A lone cysteine sits among the small and greasy side chains on a helical face of FlgN, a flagellar protein from Alphaproteobacteria. That face is the target for a 72-residue minibinder.

Target sequence: MSDKTLAAQRVADLINDAERAMDQAMAKASILVAELPQLQAQAGLNASWAQPAIVSVCAALSDMTTARGSLISAHRSLSVIQRKLGLVTTLLPGNDKASEGPIVPTSAFGDDRVVALRA

Starting binder: SNPAIDLYRIIKRRGLTDEQIARVFPLLLQAGKNSGLSEEKKRDIKEGYEEMARDSGDPELIKRYEEVVAAQ

Computed backbone of the complex, before any changes:
Amino acid sequence: MSDKTLAAQRVADLINDAERAMDQAMAKASILVAELPQLQAQAGLNASWAQPAIVSVCAALSDMTTARGSLISAHRSLSVIQRKLGLVTTLLPGNDKASEGPIVPTSAFGDDRVVALRA
Amino acid sequence: SNPAIDLYRIIKRRGLTDEQIARVFPLLLQAGKNSGLSEEKKRDIKEGYEEMARDSGDPELIKRYEEVVAAQ
Repeated sequence: MSDKTLAAQRVADLINDAERAMDQAMAKASILVAELPQLQAQAGLNASWAQPAIVSVCAALSDMTTARGSLISAHRSLSVIQRKLGLVTTLLPGNDKASEGPIVPTSAFGDDRVVALRA
Repeated sequence: SNPAIDLYRIIKRRGLTDEQIARVFPLLLQAGKNSGLSEEKKRDIKEGYEEMARDSGDPELIKRYEEVVAAQ
């Protein structure tokens, strides 16, 4: 495997890992905001106590969605560079090969829905 | 693509229940309304909530979705 291919593999691993971590954070923040009103009531605190926290977590979810979009944009930029350099596109999301090789999941945010390849 | 539909699919895949998700989306709309959310973003959030409600197949969750949207 060439040095360029090894570097591209490492970049793909890092970006996919970053995207996965972002998705997990979004899920955990969603659970938090979903449970805050009930947990506040169970603790015997009035609803006004939870409201600032709920607003802040909702803002954080919106910001995470935006940040995820920026991360996906970086992923796409690297795909363009990889393609221009003639590297194998299976390491990054691409429109050429549709991830023909191993089932490389695109991030859930990417528009690449080719999970099952047409052979 | 719609970021709110992506949010729904992400959190559902990570194990949130339909009830948990049904609590998130109205709060996103309410918080965004207070901060001057654009009509495009409101529509995106409503579409994500609609997908959750329809996917659930639960008439009670669908009814809650419709009530929340009608109140907007």

Every structure here comes from a prediction model, and every effect on binding is a computed judgement of the interface, not a measurement. Each variant is built from the best design so far, called the incumbent, and compared with it.

## Variant 1: p.Leu28Ala

Leu28, in the binder's second helix, rests against the target's cysteine, Cys58. What happens when it shrinks to alanine?

Prediction: Affinity is expected to fall sharply, and the binder can no longer be placed with confidence. A single methyl probably cannot reach the nonpolar surface that leucine covers.

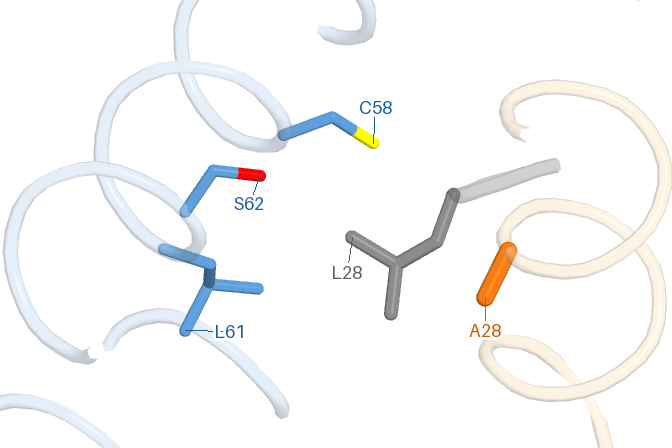
The p.Leu28Ala edit laid onto the earlier pose, with the old side chain gray, the new one orange and target Cys58, Leu61 and Ser62 blue. These views use one predicted model apiece and draw its polar contacts as dashes; only those that persist from model to model count as bonds in the text.

## Variant 2: p.Arg14Ile

In the binder's first helix, Arg14 lies against target Ala27. Can isoleucine do the same job?

Prediction: This is a far poorer predicted binder, with no reliable docking arrangement. Isoleucine is short and branches next to the backbone, so it may lack the reach and flexibility this spot needs.

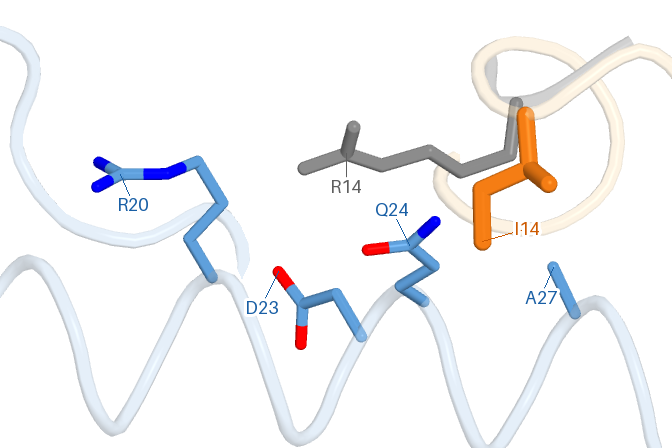
The p.Arg14Ile edit overlaid on the earlier pose, near target Arg20, Asp23, Gln24 and Ala27.

## Variant 3: p.Arg23Met

Binder Arg23, in helix 2, touches target Ala34 and hydrogen bonds to target Gln38. How does uncharged methionine compare?

Prediction: The edit is predicted to be harmless, but brings no gain, so arginine stays. Methionine keeps the Ala34 contact and loses the hydrogen bond, suggesting that the bond contributes little.

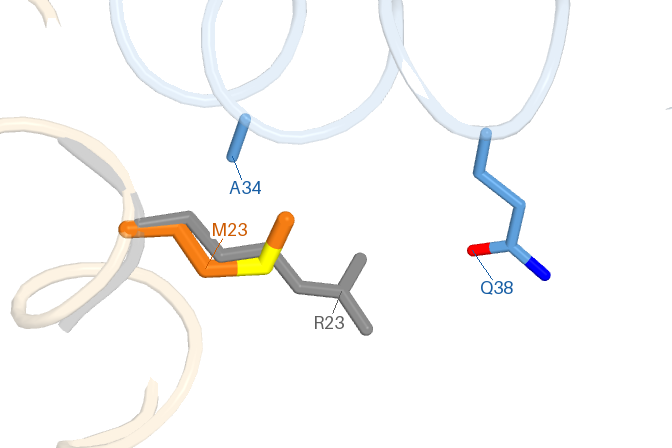
The p.Arg23Met edit beside target Ala34 and Gln38.

## Variant 4: p.Leu7Ala

Leu7, in binder helix 1, meets target Met26. Is alanine enough here?

Prediction: Predicted binding is greatly reduced, and no trustworthy model of the complex emerges. Removing three carbons likely leaves a gap beside the methionine, with nothing to compensate.

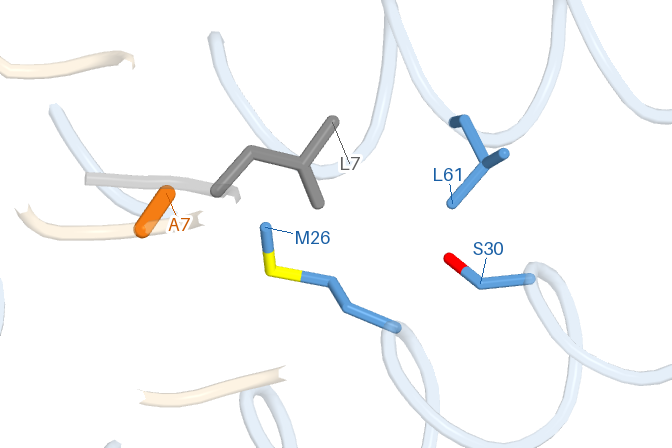
The p.Leu7Ala edit placed on the earlier pose, with target Met26, Ser30 and Leu61.

## Variant 5: p.Ala4Tyr

Ala4, early in binder helix 1, has no consistent contact with the target. What does a tyrosine do there?

Prediction: The edit is expected to enhance affinity, and this variant becomes the incumbent. Tyr4 leans on target Ser62 and hydrogen bonds to it, while binder Val24 picks up target Ala34. The ring seems to carry its hydroxyl across a distance alanine cannot span.

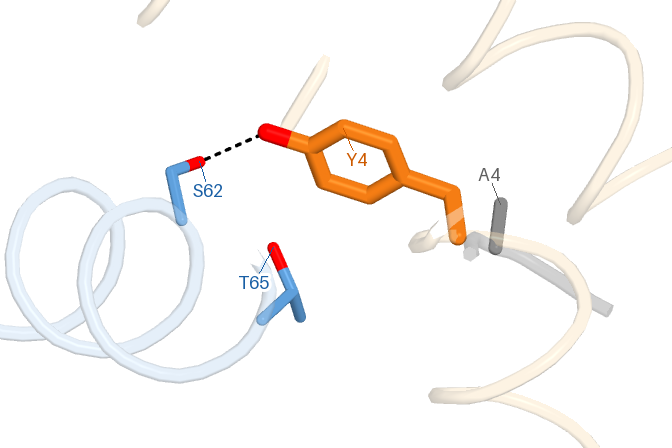
The p.Ala4Tyr edit with target Ser62 and Thr65.

## Variant 6: p.Ser35Lys

Ser35, late in binder helix 2, also lacks a regular partner on the target. Does a long, positive lysine change anything?

Prediction: Predicted affinity increases, and Lys35 is carried forward. The lysine makes no lasting target contact either. Elsewhere, binder Tyr4 gains target Thr65 and binder Leu27 loses target Ile54, changes that do not clearly explain the improvement.

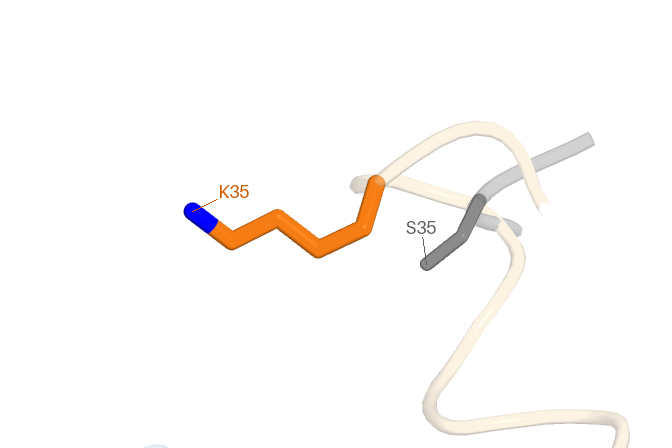
The p.Ser35Lys edit, with no target residue near enough to draw.

## Variant 7: p.Leu7Thr

In the incumbent, binder Leu7 touches both Met26 and Leu61 of the target. Can a smaller, polar threonine stand in?

Prediction: Predicted binding is essentially unchanged, and leucine stays. Thr7 keeps Met26 and hydrogen bonds to target Thr65, which may offset the lost Leu61 contact. Alanine's side chain offers no such bond, though it was tried without Tyr4 and Lys35, so the comparison is imperfect.

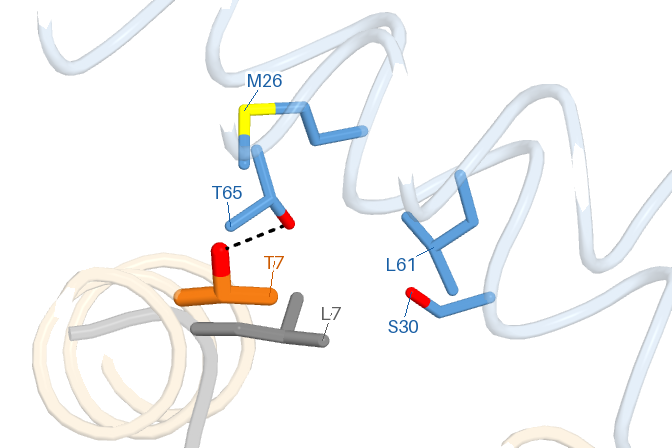
The p.Leu7Thr edit among target Met26, Ser30, Leu61 and Thr65.

## Variant 8: p.Arg13Tyr

Arg13, in binder helix 1, has no steady hold on the target. What if it becomes aromatic?

Prediction: Expected affinity is about the same, so the incumbent stands. The pose shifts, but Tyr13 finds no consistent partner either, which probably explains the indifference.

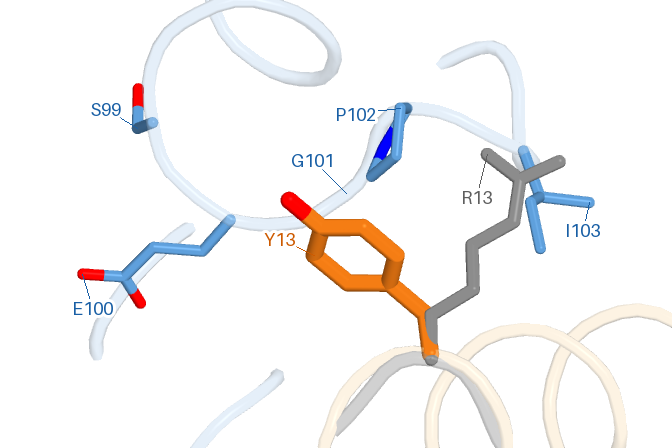
The p.Arg13Tyr edit near target Ser99 through Ile103, with the old binder laid onto the new pose.

## Variant 9: p.Leu37Trp

Leu37 sits in the loop after binder helix 2, without any stable target contact. How does bulky tryptophan fare?

Prediction: This is a far better predicted binder, and it takes over as incumbent. Trp37 settles against target Ala59 and Ser62 as the pose shifts. Binder Lys35 now reaches target Val55 and binder Lys41 hydrogen bonds to Ser62, while binder Arg14 gives up a contact with target Asp23. Two small target side chains plausibly leave room for the broad ring, though the new pose may contribute too.

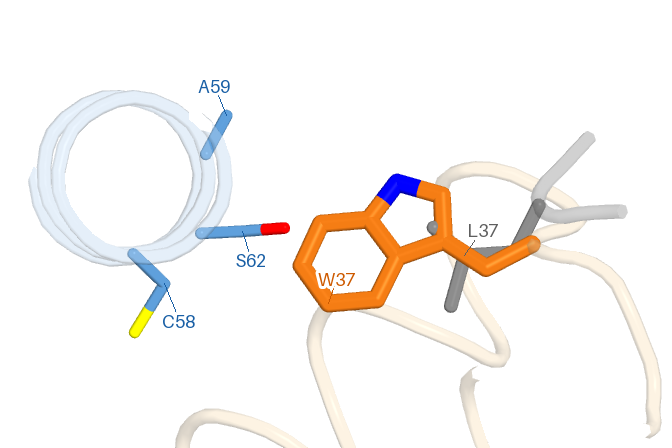
The p.Leu37Trp edit with target Cys58, Ala59 and Ser62.

## Variant 10: p.Ala31Pro

Binder Ala31, in helix 2, nestles against target Val55 and Cys58. Will proline serve in its place?

Prediction: The edit is predicted to be very harmful. Pro31 holds neither contact, and binder Lys35 loses Val55 as well. Proline lacks the backbone NH that a helix uses for hydrogen bonding, so it probably distorts this stretch.

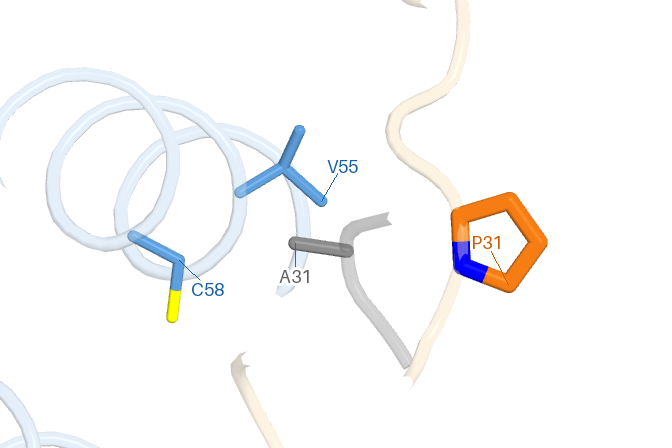
The p.Ala31Pro edit opposite target Val55 and Cys58.

## Variant 11: p.Arg9Tyr

Binder Arg9, in helix 1, makes no persistent contact with FlgN. Does tyrosine make a difference?

Prediction: The swap is predicted to be neutral and is not kept. Tyr9 gains no regular partner, and binder Leu7 slips off target Leu61. Position 9 appears to lie outside the working interface.

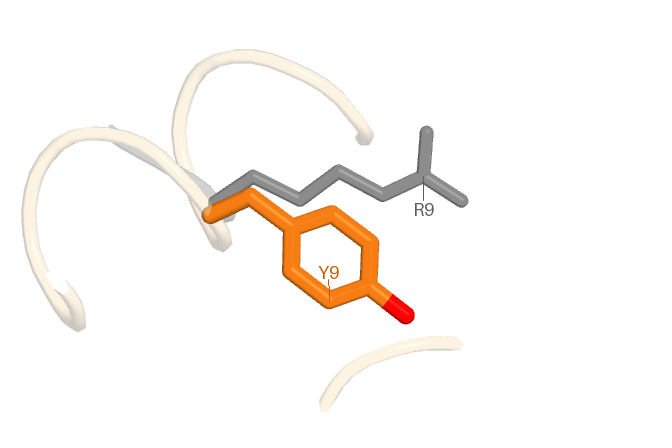
The p.Arg9Tyr edit, with the old binder laid onto the new pose and no target residue close enough to show.

## Variant 12: p.Leu28Trp

Binder Leu28 now contacts target Cys58 and Leu61. What comes of making it larger?

Prediction: Predicted affinity decreases steeply. Trp28 keeps both partners, adds target Ser62, and hydrogen bonds to that serine and to the Cys58 backbone. However, binder Tyr4 and Lys41 lose their own bonds to Ser62, and binder Leu7 loses Leu61, although binder Arg14 regains target Asp23. The ring apparently makes its contacts by crowding out more useful ones.

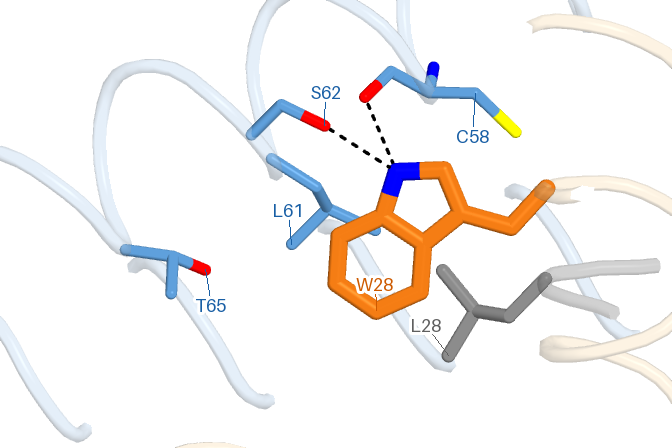
The p.Leu28Trp edit with target Cys58, Leu61, Ser62 and Thr65.

## Variant 13: p.Tyr4His

Binder Tyr4 hydrogen bonds to target Ser62 and rests on target Thr65. Is histidine, another polar ring, equivalent?

Prediction: The edit is expected to reduce affinity. His4 only grazes those two residues, and binder Leu28 loses target Leu61. Like alanine, histidine seems too short to make tyrosine's hydrogen bond.

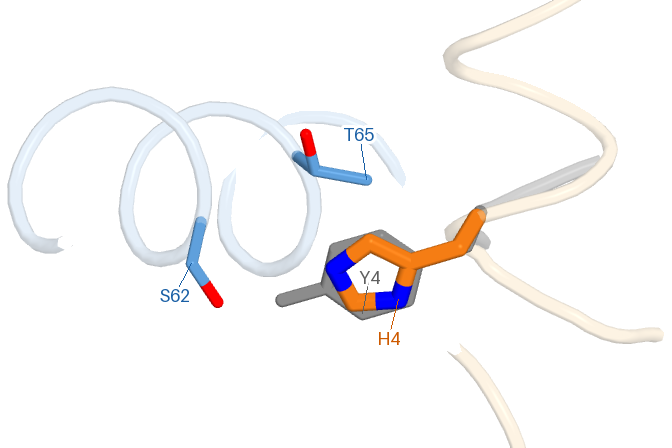
The p.Tyr4His edit beside target Ser62 and Thr65.

## Variant 14: p.Arg14Thr

Binder Arg14 now lies along target Gln24 and Ala27. How does threonine suit the position?

Prediction: Predicted binding is reduced. Thr14 retains only Ala27, while binder Arg13 forms a salt bridge with target Asp23 but also approaches the like-charged target Arg68. As with isoleucine, a short, branched side chain appears to be a poor substitute for arginine's long arm.

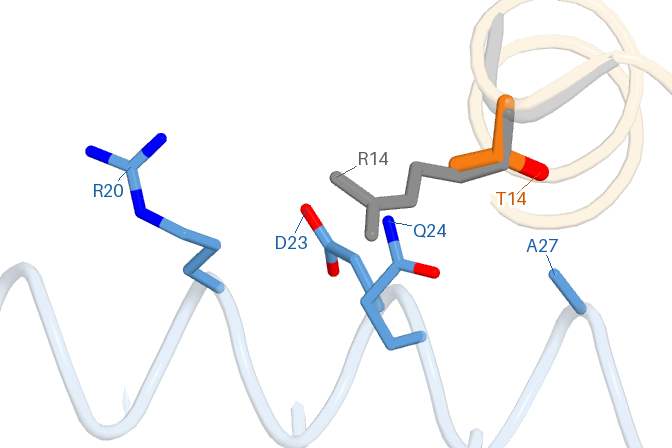
The p.Arg14Thr edit near target Arg20, Asp23, Gln24 and Ala27.

## Variant 15: p.Val24Trp

Val24, in binder helix 2, touches Ser30, Val33 and Ala34 on the target. What does tryptophan make of this patch?

Prediction: The result is a much poorer predicted binder. Trp24 keeps Ser30 and Val33 but loses Ala34, and target Met26 switches from binder Ile10 to binder Ile11. The ring is probably too large for a space valine already fills.

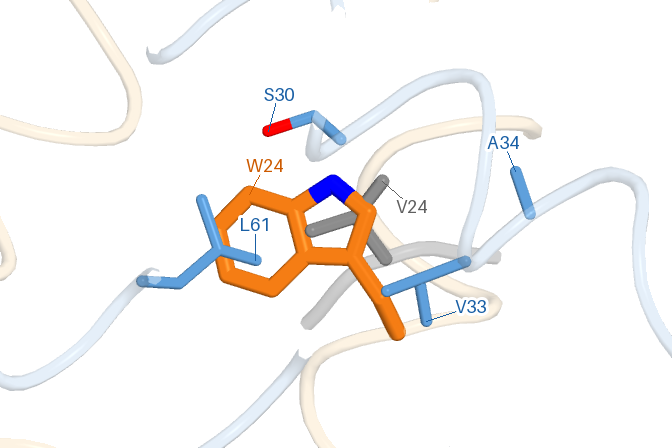
The p.Val24Trp edit among target Ser30, Val33, Ala34 and Leu61.

## Variant 16: p.Gln20Ile

Gln20, in binder helix 2, just brushes target Ile31, Ala34 and Glu35. What follows from a nonpolar isoleucine?

Prediction: The edit is predicted to be harmful, and glutamine stays. Ile20 skims only Ala34, and binder Val24 loses target Val33 and Ala34. The cost may be indirect, arising from disturbed packing one helical turn away.

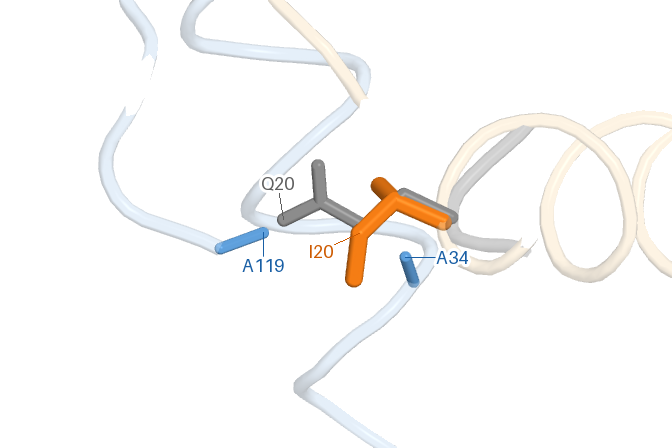
The p.Gln20Ile edit near target Ala34 and Ala119, with the old binder laid onto the new pose.

## What FlgN asks of a binder

The best design of the series is p.Ala4Tyr + p.Ser35Lys + p.Leu37Trp. It is a far better predicted binder than the starting design, and its interface is modelled with confidence.

Final binder: SNPYIDLYRIIKRRGLTDEQIARVFPLLLQAGKNKGWSEEKKRDIKEGYEEMARDSGDPELIKRYEEVVAAQ

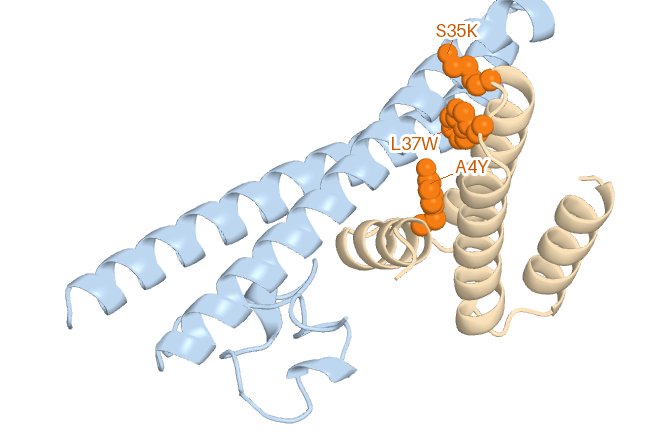
The whole final complex, with the target pale blue, the binder pale orange and side chains that differ from the start as orange spheres.

The predictions favor a snug nonpolar core along binder helix 2: Leu28 on target Cys58 and Leu61, compact Val24 on target Ser30, Val33 and Ala34, and Ala31 on target Val55 and Cys58. In binder helix 1, they favor a long, flexible arginine at 14, and either leucine or a hydrogen-bonding threonine at 7.

Around target Ser62, they favor large aromatics reaching in from the binder's rim, tyrosine at 4 and tryptophan at 37. Lysine is preferred to serine at binder position 35, for unclear reasons. The binder's arginines at 9, 13 and 23 each tolerate the one replacement tried.

The predictions argue against trimming binder Leu7 or Leu28 to alanine, forcing tryptophan into 24 or 28, and placing proline at 31. They also disfavor short, branched residues at 14, histidine at 4 and isoleucine at 20. Added bulk is expected to pay where it reaches new target surface, and to cost affinity where the fit is already close.